A binder to this site on the CENP-V/GFA domain-containing protein from Desulfuromonadales faced a mixed chemical problem. The site spanned strands and loops, with aliphatic and aromatic side chains lying beside charged groups and exposed backbone. Covering nonpolar surface is generally favorable, but polar groups that lose their water in the process need new partners.

The target sequence was: MEGHFTGSCHCGEVAFEINGKVLNVVNCHCSICRKANGGVFSSFAVVPEEIFTVVKGGDSLTRYAMSDKGEKNFCSVCGAPVFNRNKLYPGIAVVPLGCFEEPARLTPQADIFCADRLPWVTPYGGSNCYDQGFDG

The starting binder, a nanobody, was: DVQLQESGGGLVQAGGSLRLSCAASGSILSMFLIGWWRQAPGKEREFVARIVSGEYILLADSVKGRFTISIDSAENTLALQMNRLKPEDTAVYYCFASGSGDYWGQGTQVTVSS

Here is the predicted structure of the unmutated complex.
């Protein structure tokens, strides 16, 4: 999925651009993401940091360490999550699909951490439901 | 499951070179991320180098210009060429892959004598 993508937090205080290839789009069912974002699963675009730019409101981002490896970055004004990083995936930004201006352009390709999936949630990736991590 | 096995570690004098290799039971080119971490005694495991989607290379600042990461698709191995080694590079080096899950190798010891 290659192109120009834009997005923001809910209040518009923080905005970003992506110019290039979105490497993957996934639904994450892990319990850390559920509690960190308040949803029953989270959909993310996975992008190299060099193509991800916070173009507005970088001073309004708050960083929260979700674990010794993962961090979330959310808008200090409206609370919306904007992107995550993880020390196991250096140089990668993980961006919630709900922040994109046109999220329908980014179709989830897989479900990950499905061992933690809530039993009443149907995976969007069909038969591509992995117990852990990404698969190509 | 993906199984990872490192090789190529050993004892080398400062300024010397070593080449580490990581064999995988699954296709390395199909993995989202594959790379090298290292752990010195009493320290946390730290990032060395990785390849994302077989294309995007990143190296830690401490090894830039000295280390090179590559994939040998014919042998289905990940390699780390380590040049101009320093005593500070002494550590257990681990192969790491992320795809259907997160997988670590058992590690290979690199010791750089002064």
């Amino acid at each position: 999925m290659e192109g120009h993508f834009t997005g923001s937090c809910h209040c518009g205080e923080v905005a970003f651009e992506i110019n290039g290839k979105v490497l993957n789009v996934v639904n994450c069912h892990c319990s850390i993401c559920r509690k960190a974002n308040g949803g029953v699963f989270s959909s993310f675009a996975v992008v190299p940091e060099e193509i991800f730019t916070v173009v507005k409101g970088g001073d309004s981002l708050t960083r929260y360490a979700m674990s010794d490896k993962g961090e979330k970055n959310f808008c200090s004004v409206c609370g919306a999550p904007v992107f995550n990083r993880n020390k196991l995936y250096p140089g990668i930004a993980v961006v919630p699909l709900g922040c994109f201006e046109e999220p329908a352009r980014l179709t989830p390709q897989a479900d990950i951490f499905c061992a933690d999936r809530l039993p009443w949630v149907t995976p969007y990736g069909g038969s591509n439901c992995y117990d852990q991590g990404f698969d190509g | 499951d993906v199984q990872l096995q490192e090789s190529g570690g050993g004892l080398v004098q400062a300024g010397g070179s070593l080449r580490l290799s990581c064999a995988a039971s699954g296709s390395i080119l199909s993995m989202f991320l594959i790379g090298w971490w290292r752990q010195a005694p009493g320290k946390e495991r730290e990032f060395v180098a990785r390849i994302v989607s077989g294309e995007y290379i990143l190296l830690a600042d401490s090894v830039k210009g000295r280390f090179t990461i590559s994939i040998d698709s014919a042998e289905n191995t990940l390699a780390l060429q380590m040049n101009r080694l320093k005593p500070e590079d002494t550590a257990v080096y681990y192969c790491f892959a992320s795809g259907s899950g997160d997988y670590w190798g058992q590690g290979t010891q690199v010791t750089v004598s002064s």

Residues are numbered sequentially along each chain, not by an antibody convention. At each step, a script made one or two substitutions in the running best. All structures and outcomes were computational predictions; none was measured in a laboratory.

## Step 1: L33I and S100R

The binder's Leu33, in CDR1, lay against target Tyr89. Its Ser100, in CDR3, touched target Asp135 and shared a backbone hydrogen bond with target Phe134. Together, L33I and S100R were predicted to impair binding and were not kept. Ile33 still met the tyrosine, while Arg100 contacted target Tyr130 and Asp135 but lost the hydrogen bond. Either substitution could have been responsible.

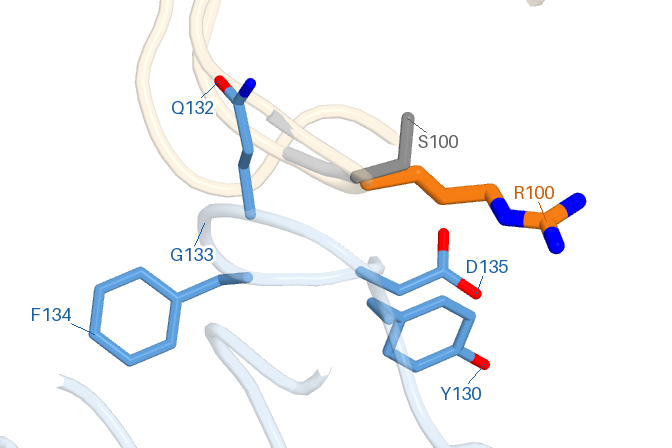
S100R is shown with the old side chain in gray, the new one in orange, and target residues including Tyr130, Phe134 and Asp135 in blue. Dashes in these pictures mark polar contacts in a single prediction; the description keeps to bonds found in a majority of the models.

## Step 2: F96M

F96M replaced a CDR3 ring that rested on target Leu88. The variant ranked far lower and was discarded. It could not be placed reliably on the target, so its contacts were unknown. Methionine is also hydrophobic, which suggested that the ring's size and rigidity mattered.

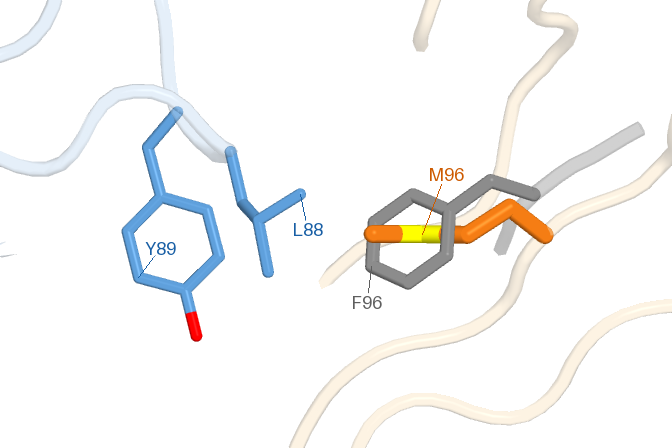
F96M is shown with target Leu88 and Tyr89.

## Step 3: Y56I and S100F

Y56I altered a CDR2 tyrosine that touched target Leu23 and Pro48, and S100F altered the serine beside target Phe134 and Asp135. Inferior by the score, the pair was dropped. Ile56 retained only the proline contact, although binder Val52 reached the leucine. Phe100 kept the backbone hydrogen bond and leaned on target Tyr130 instead of Asp135. These exchanges did not clearly explain the decline.

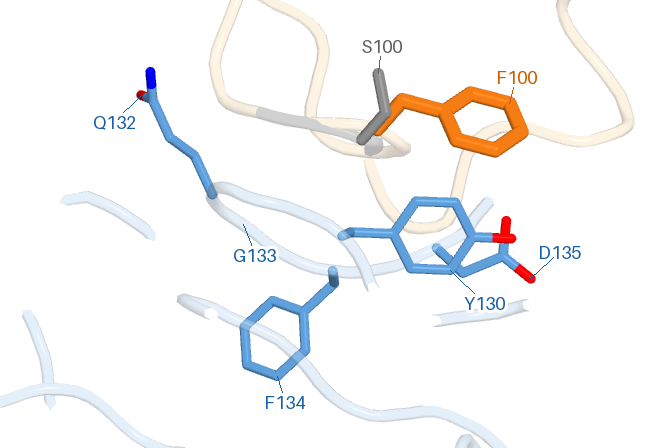
S100F appears beside target Tyr130, Phe134 and Asp135.

## Step 4: S98D

The binder's Ser98, in CDR3, only grazed target Tyr89 and Phe134. S98D was computed to be strongly unfavorable and was rejected. No dependable pose emerged. A larger, charged side chain may have been hard to accommodate near aromatic rings, where it would shed water without gaining a countercharge.

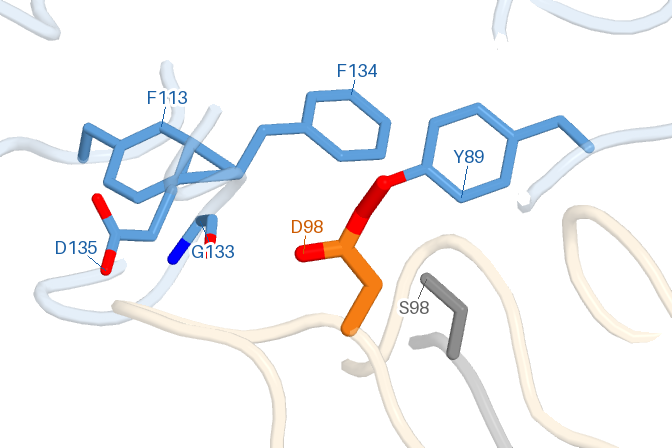
S98D is drawn with target residues including Tyr89, Phe113 and Phe134.

## Step 5: R50V and D102S

In CDR2, Arg50 lay against target Pro90 and hydrogen-bonded to its backbone; in CDR3, Asp102 hydrogen-bonded to target Tyr89. R50V with D102S was predicted to weaken binding, so the starting design remained the running best. Val50 made no lasting contact, and Ser102 merely brushed target Leu88. The binder shifted, gaining contacts with target Lys87, Leu23 and Glu50 while losing others. The gains probably failed to repay the missing hydrogen bonds.

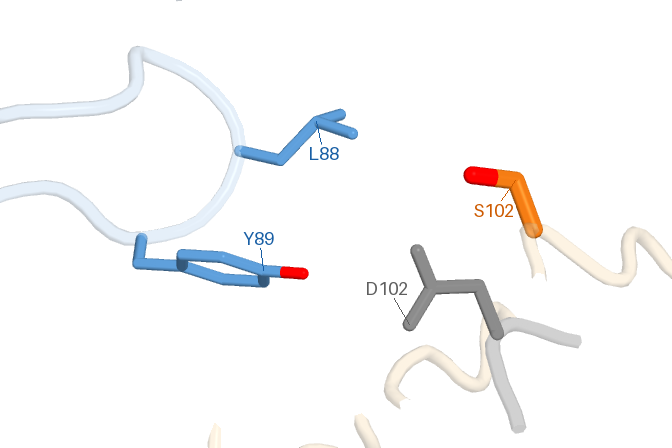
D102S is shown near target Leu88 and Tyr89.

## Step 6: L33I

L33I alone changed the binder leucine that touched target Tyr89. It ranked lower and was set aside. Ile33 preserved that contact, but binder Ser100 parted from target Asp135. Because isoleucine differs from leucine only in branching nearer the backbone, shape was the likely cause. This substitution might also have accounted for the result of step 1.

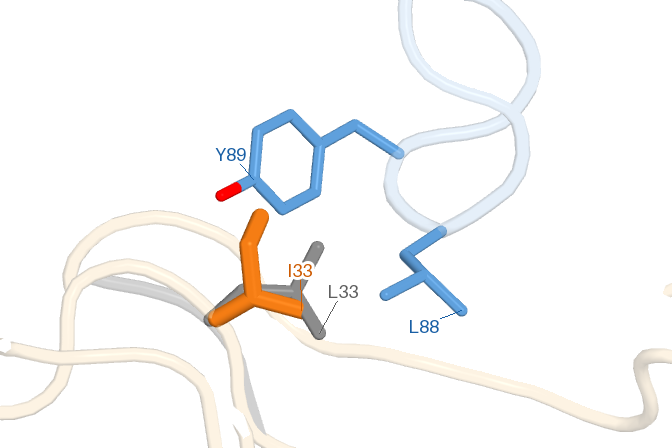
L33I is shown with target Leu88 and Tyr89, the old binder overlaid on the new pose.

## Step 7: L58T

L58T put a smaller, polar residue in place of a CDR2 leucine that met target Pro90. The substitution was computed to be unfavorable and was not retained. Thr58 had no steady partner, and the binder moved: CDR2 gained contacts with target Leu23 and Asn24, while CDR3 lost some with target Phe134 and Asp135. Leucine's reach to the proline apparently helped set the binder's orientation.

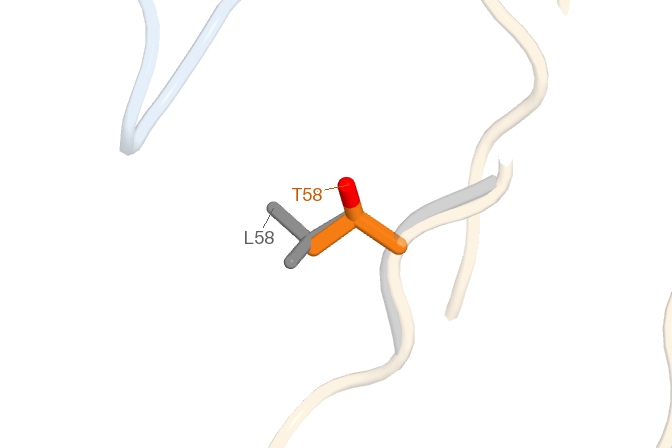
L58T is shown with the old binder overlaid on the new pose and no target residue near enough to draw.

## Step 8: L33Q

L33Q introduced an amide where binder Leu33 met target Tyr89. It was predicted to impair binding severely and went no further. Gln33 still touched the ring, but the pose changed, separating binder Leu58 from target Pro90 and binder Ser100 from target Asp135 as other CDR2 contacts formed. The position seemed to need leucine's nonpolar character as well as its shape.

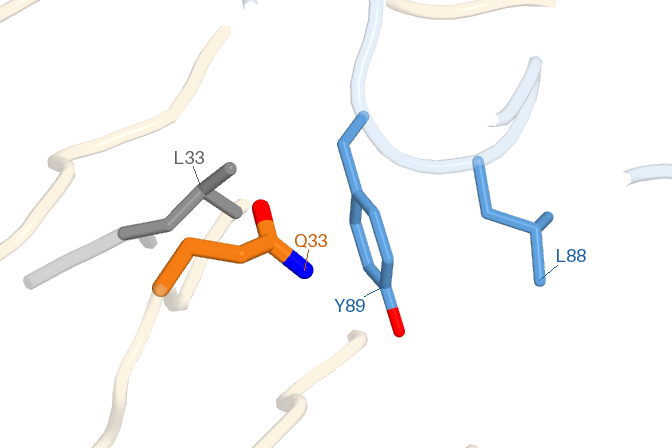
L33Q appears beside target Leu88 and Tyr89.

## Step 9: I34V and Y56D

I34V shortened a CDR1 residue with no persistent target contact, and Y56D replaced the binder tyrosine lying on target Leu23 and Pro48. The pair ranked higher and became the running best. Val34 stayed out of contact, and Asp56 still touched the leucine. Binder Phe32 now reached target Tyr89, and binder Val52 reached target Leu23. Better seating of these neighbors may have supplied the gain, which could not be assigned to either substitution alone.

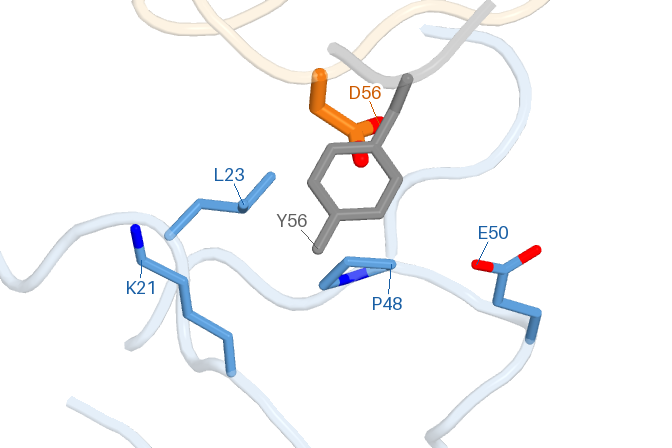
Y56D is shown with target Lys21, Leu23, Pro48 and Glu50.

## Step 10: S53N and D56Y

In CDR2, Ser53 lightly touched target Asn24, and Asp56 rested on target Leu23. S53N with the reversion D56Y left the ranking essentially unchanged, and the running best stood. Asn53 hydrogen-bonded to target Asn24 and Tyr56 to target Lys21, but binder Val52 lost its contact with target Leu23. The new bonds may have done little more than replace bonds to water.

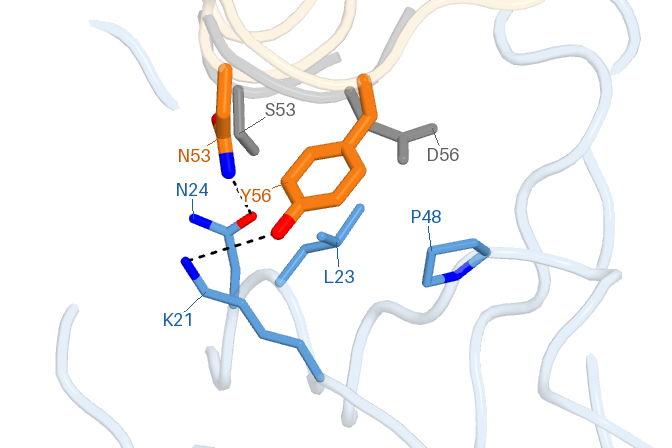
D56Y and S53N are drawn with target Lys21, Leu23, Asn24 and Pro48.

## Step 11: S30M and G99R

The binder's Ser30, in CDR1, skimmed target Phe134 and Asp135, and its Gly99, in CDR3, skimmed target Gly133. S30M with G99R was computed to be roughly neutral and was not adopted. Met30 remained peripheral. Arg99 lay along target Gln132 and Gly133, hydrogen-bonded to the former's backbone and formed a salt bridge with target Asp135. The cost of desolvating and ordering long side chains perhaps canceled these gains.

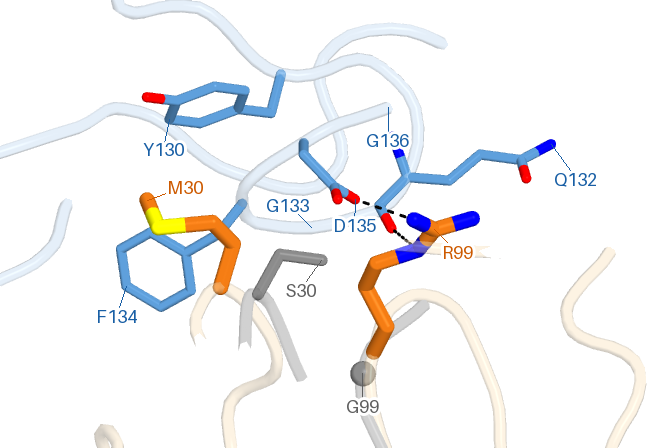
G99R and S30M appear with target residues including Gln132, Gly133, Phe134 and Asp135.

## Step 12: F32L

F32L exchanged the CDR1 ring that contacted target Val46, Tyr89 and Phe134 for a smaller aliphatic group. Predicted to strengthen binding, it was carried forward. Leu32 touched the same residues, so the contacts alone did not explain the improvement. Leucine may have fitted among them with less crowding.

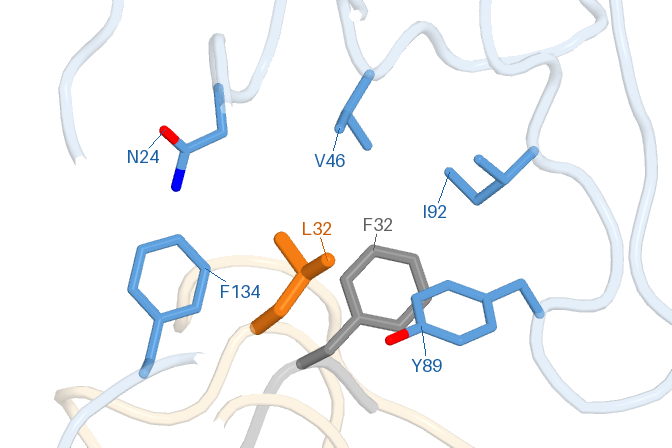
F32L is shown among target residues including Val46, Tyr89 and Phe134.

## Step 13: L33H and G101L

Binder Leu33 lay against target Tyr89, while Gly101 in CDR3 scarcely reached target Phe113. The variant with L33H and G101L was far inferior by the score and was discarded. His33 kept the tyrosine contact and Leu101 engaged the phenylalanine, but the binder shifted. Its Leu32 and Ser98 lost interactions with target Tyr89, and its Trp37 left target Pro90. A polar residue at position 33 was again a plausible cause, although replacing glycine could also have strained CDR3.

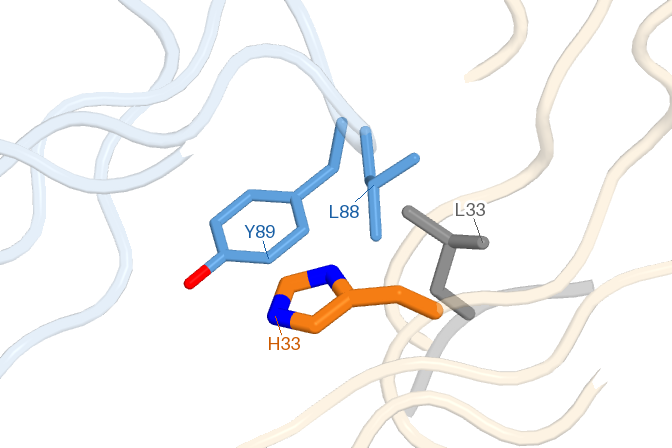
L33H is drawn beside target Leu88 and Tyr89.

## Step 14: G54N and S100R

Gly54 in CDR2 had no stable target contact, and binder Ser100 by now touched target Gln132 and hydrogen-bonded to its backbone. G54N with S100R was predicted to improve binding, and both entered the running best. Asn54 remained unengaged. Arg100 contacted target Asp131 and Gln132, making a salt bridge with the aspartate and a hydrogen bond to its backbone, while binder Ser30 and Tyr103 lost interactions with that loop. The charge pairing, absent in step 1, was a likely benefit, but an indirect effect of G54N could not be excluded.

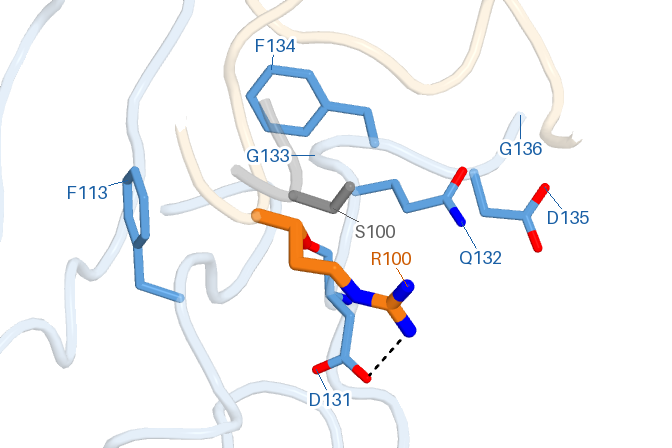
S100R is shown with target residues including Asp131, Gln132 and Phe134.

## Step 15: V52A and G101D

V52A trimmed the CDR2 valine that bridged target Leu23 and Ile92, and G101D added charge at the binder glycine that grazed target Phe113. The pair ranked far lower and was rejected. Ala52 no longer held either partner, and Asp101 made only marginal contact. In the shifted pose, binder Ser53 left target Leu23 and binder Leu32 left target Tyr89, though other contacts formed. Lost hydrophobic packing, the replacement of glycine, or both could have been responsible.

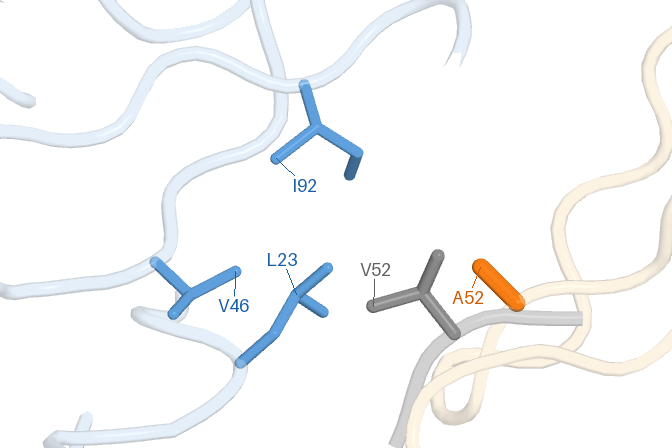
V52A appears with target Leu23, Val46 and Ile92.

## The final design

The best design overall came from step 14 and carried F32L, I34V, G54N, Y56D and S100R. It ranked far higher than the start, and its interface was predicted with confidence.

Its sequence was: DVQLQESGGGLVQAGGSLRLSCAASGSILSMLLVGWWRQAPGKEREFVARIVSNEDILLADSVKGRFTISIDSAENTLALQMNRLKPEDTAVYYCFASGRGDYWGQGTQVTVSS

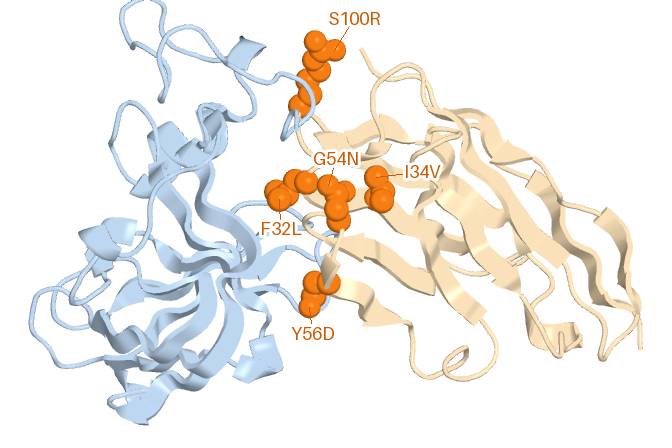
The final complex is shown with the target in pale blue, the binder in pale orange, and side chains that differ from the start as orange spheres.

The predictions favored a closely fitted, largely nonpolar surface around the target's Leu88, Tyr89 and Pro90. The binder's Trp37, Phe96 and Trp104 covered the leucine; its Leu32, Leu33 and hydrogen-bonding Ser98 met the tyrosine; and its Trp37, Phe47 and Leu58 covered the proline, whose backbone bonded to binder Arg50. Leucine was preferred to phenylalanine at position 32 and to each alternative tried at 33. Nearby, binder Val52 supplied hydrophobic contact with target Leu23 and Ile92.

Around this core, the favored design placed polar groups opposite polar partners: binder Ser53 with target Asn24, binder Glu55 with target Lys21, and binder Arg100 with target Asp131. Additional polar contacts did not by themselves ensure a higher rank.

The predictions argued against changing the shape or polarity of binder Leu33, giving up the ring at 96, placing an acid at 98, or using a short polar residue at 58. Shrinking binder Arg50 or Val52, replacing Gly101, and combining Ile56 with Phe100 also appeared best avoided, although that evidence came only from paired substitutions.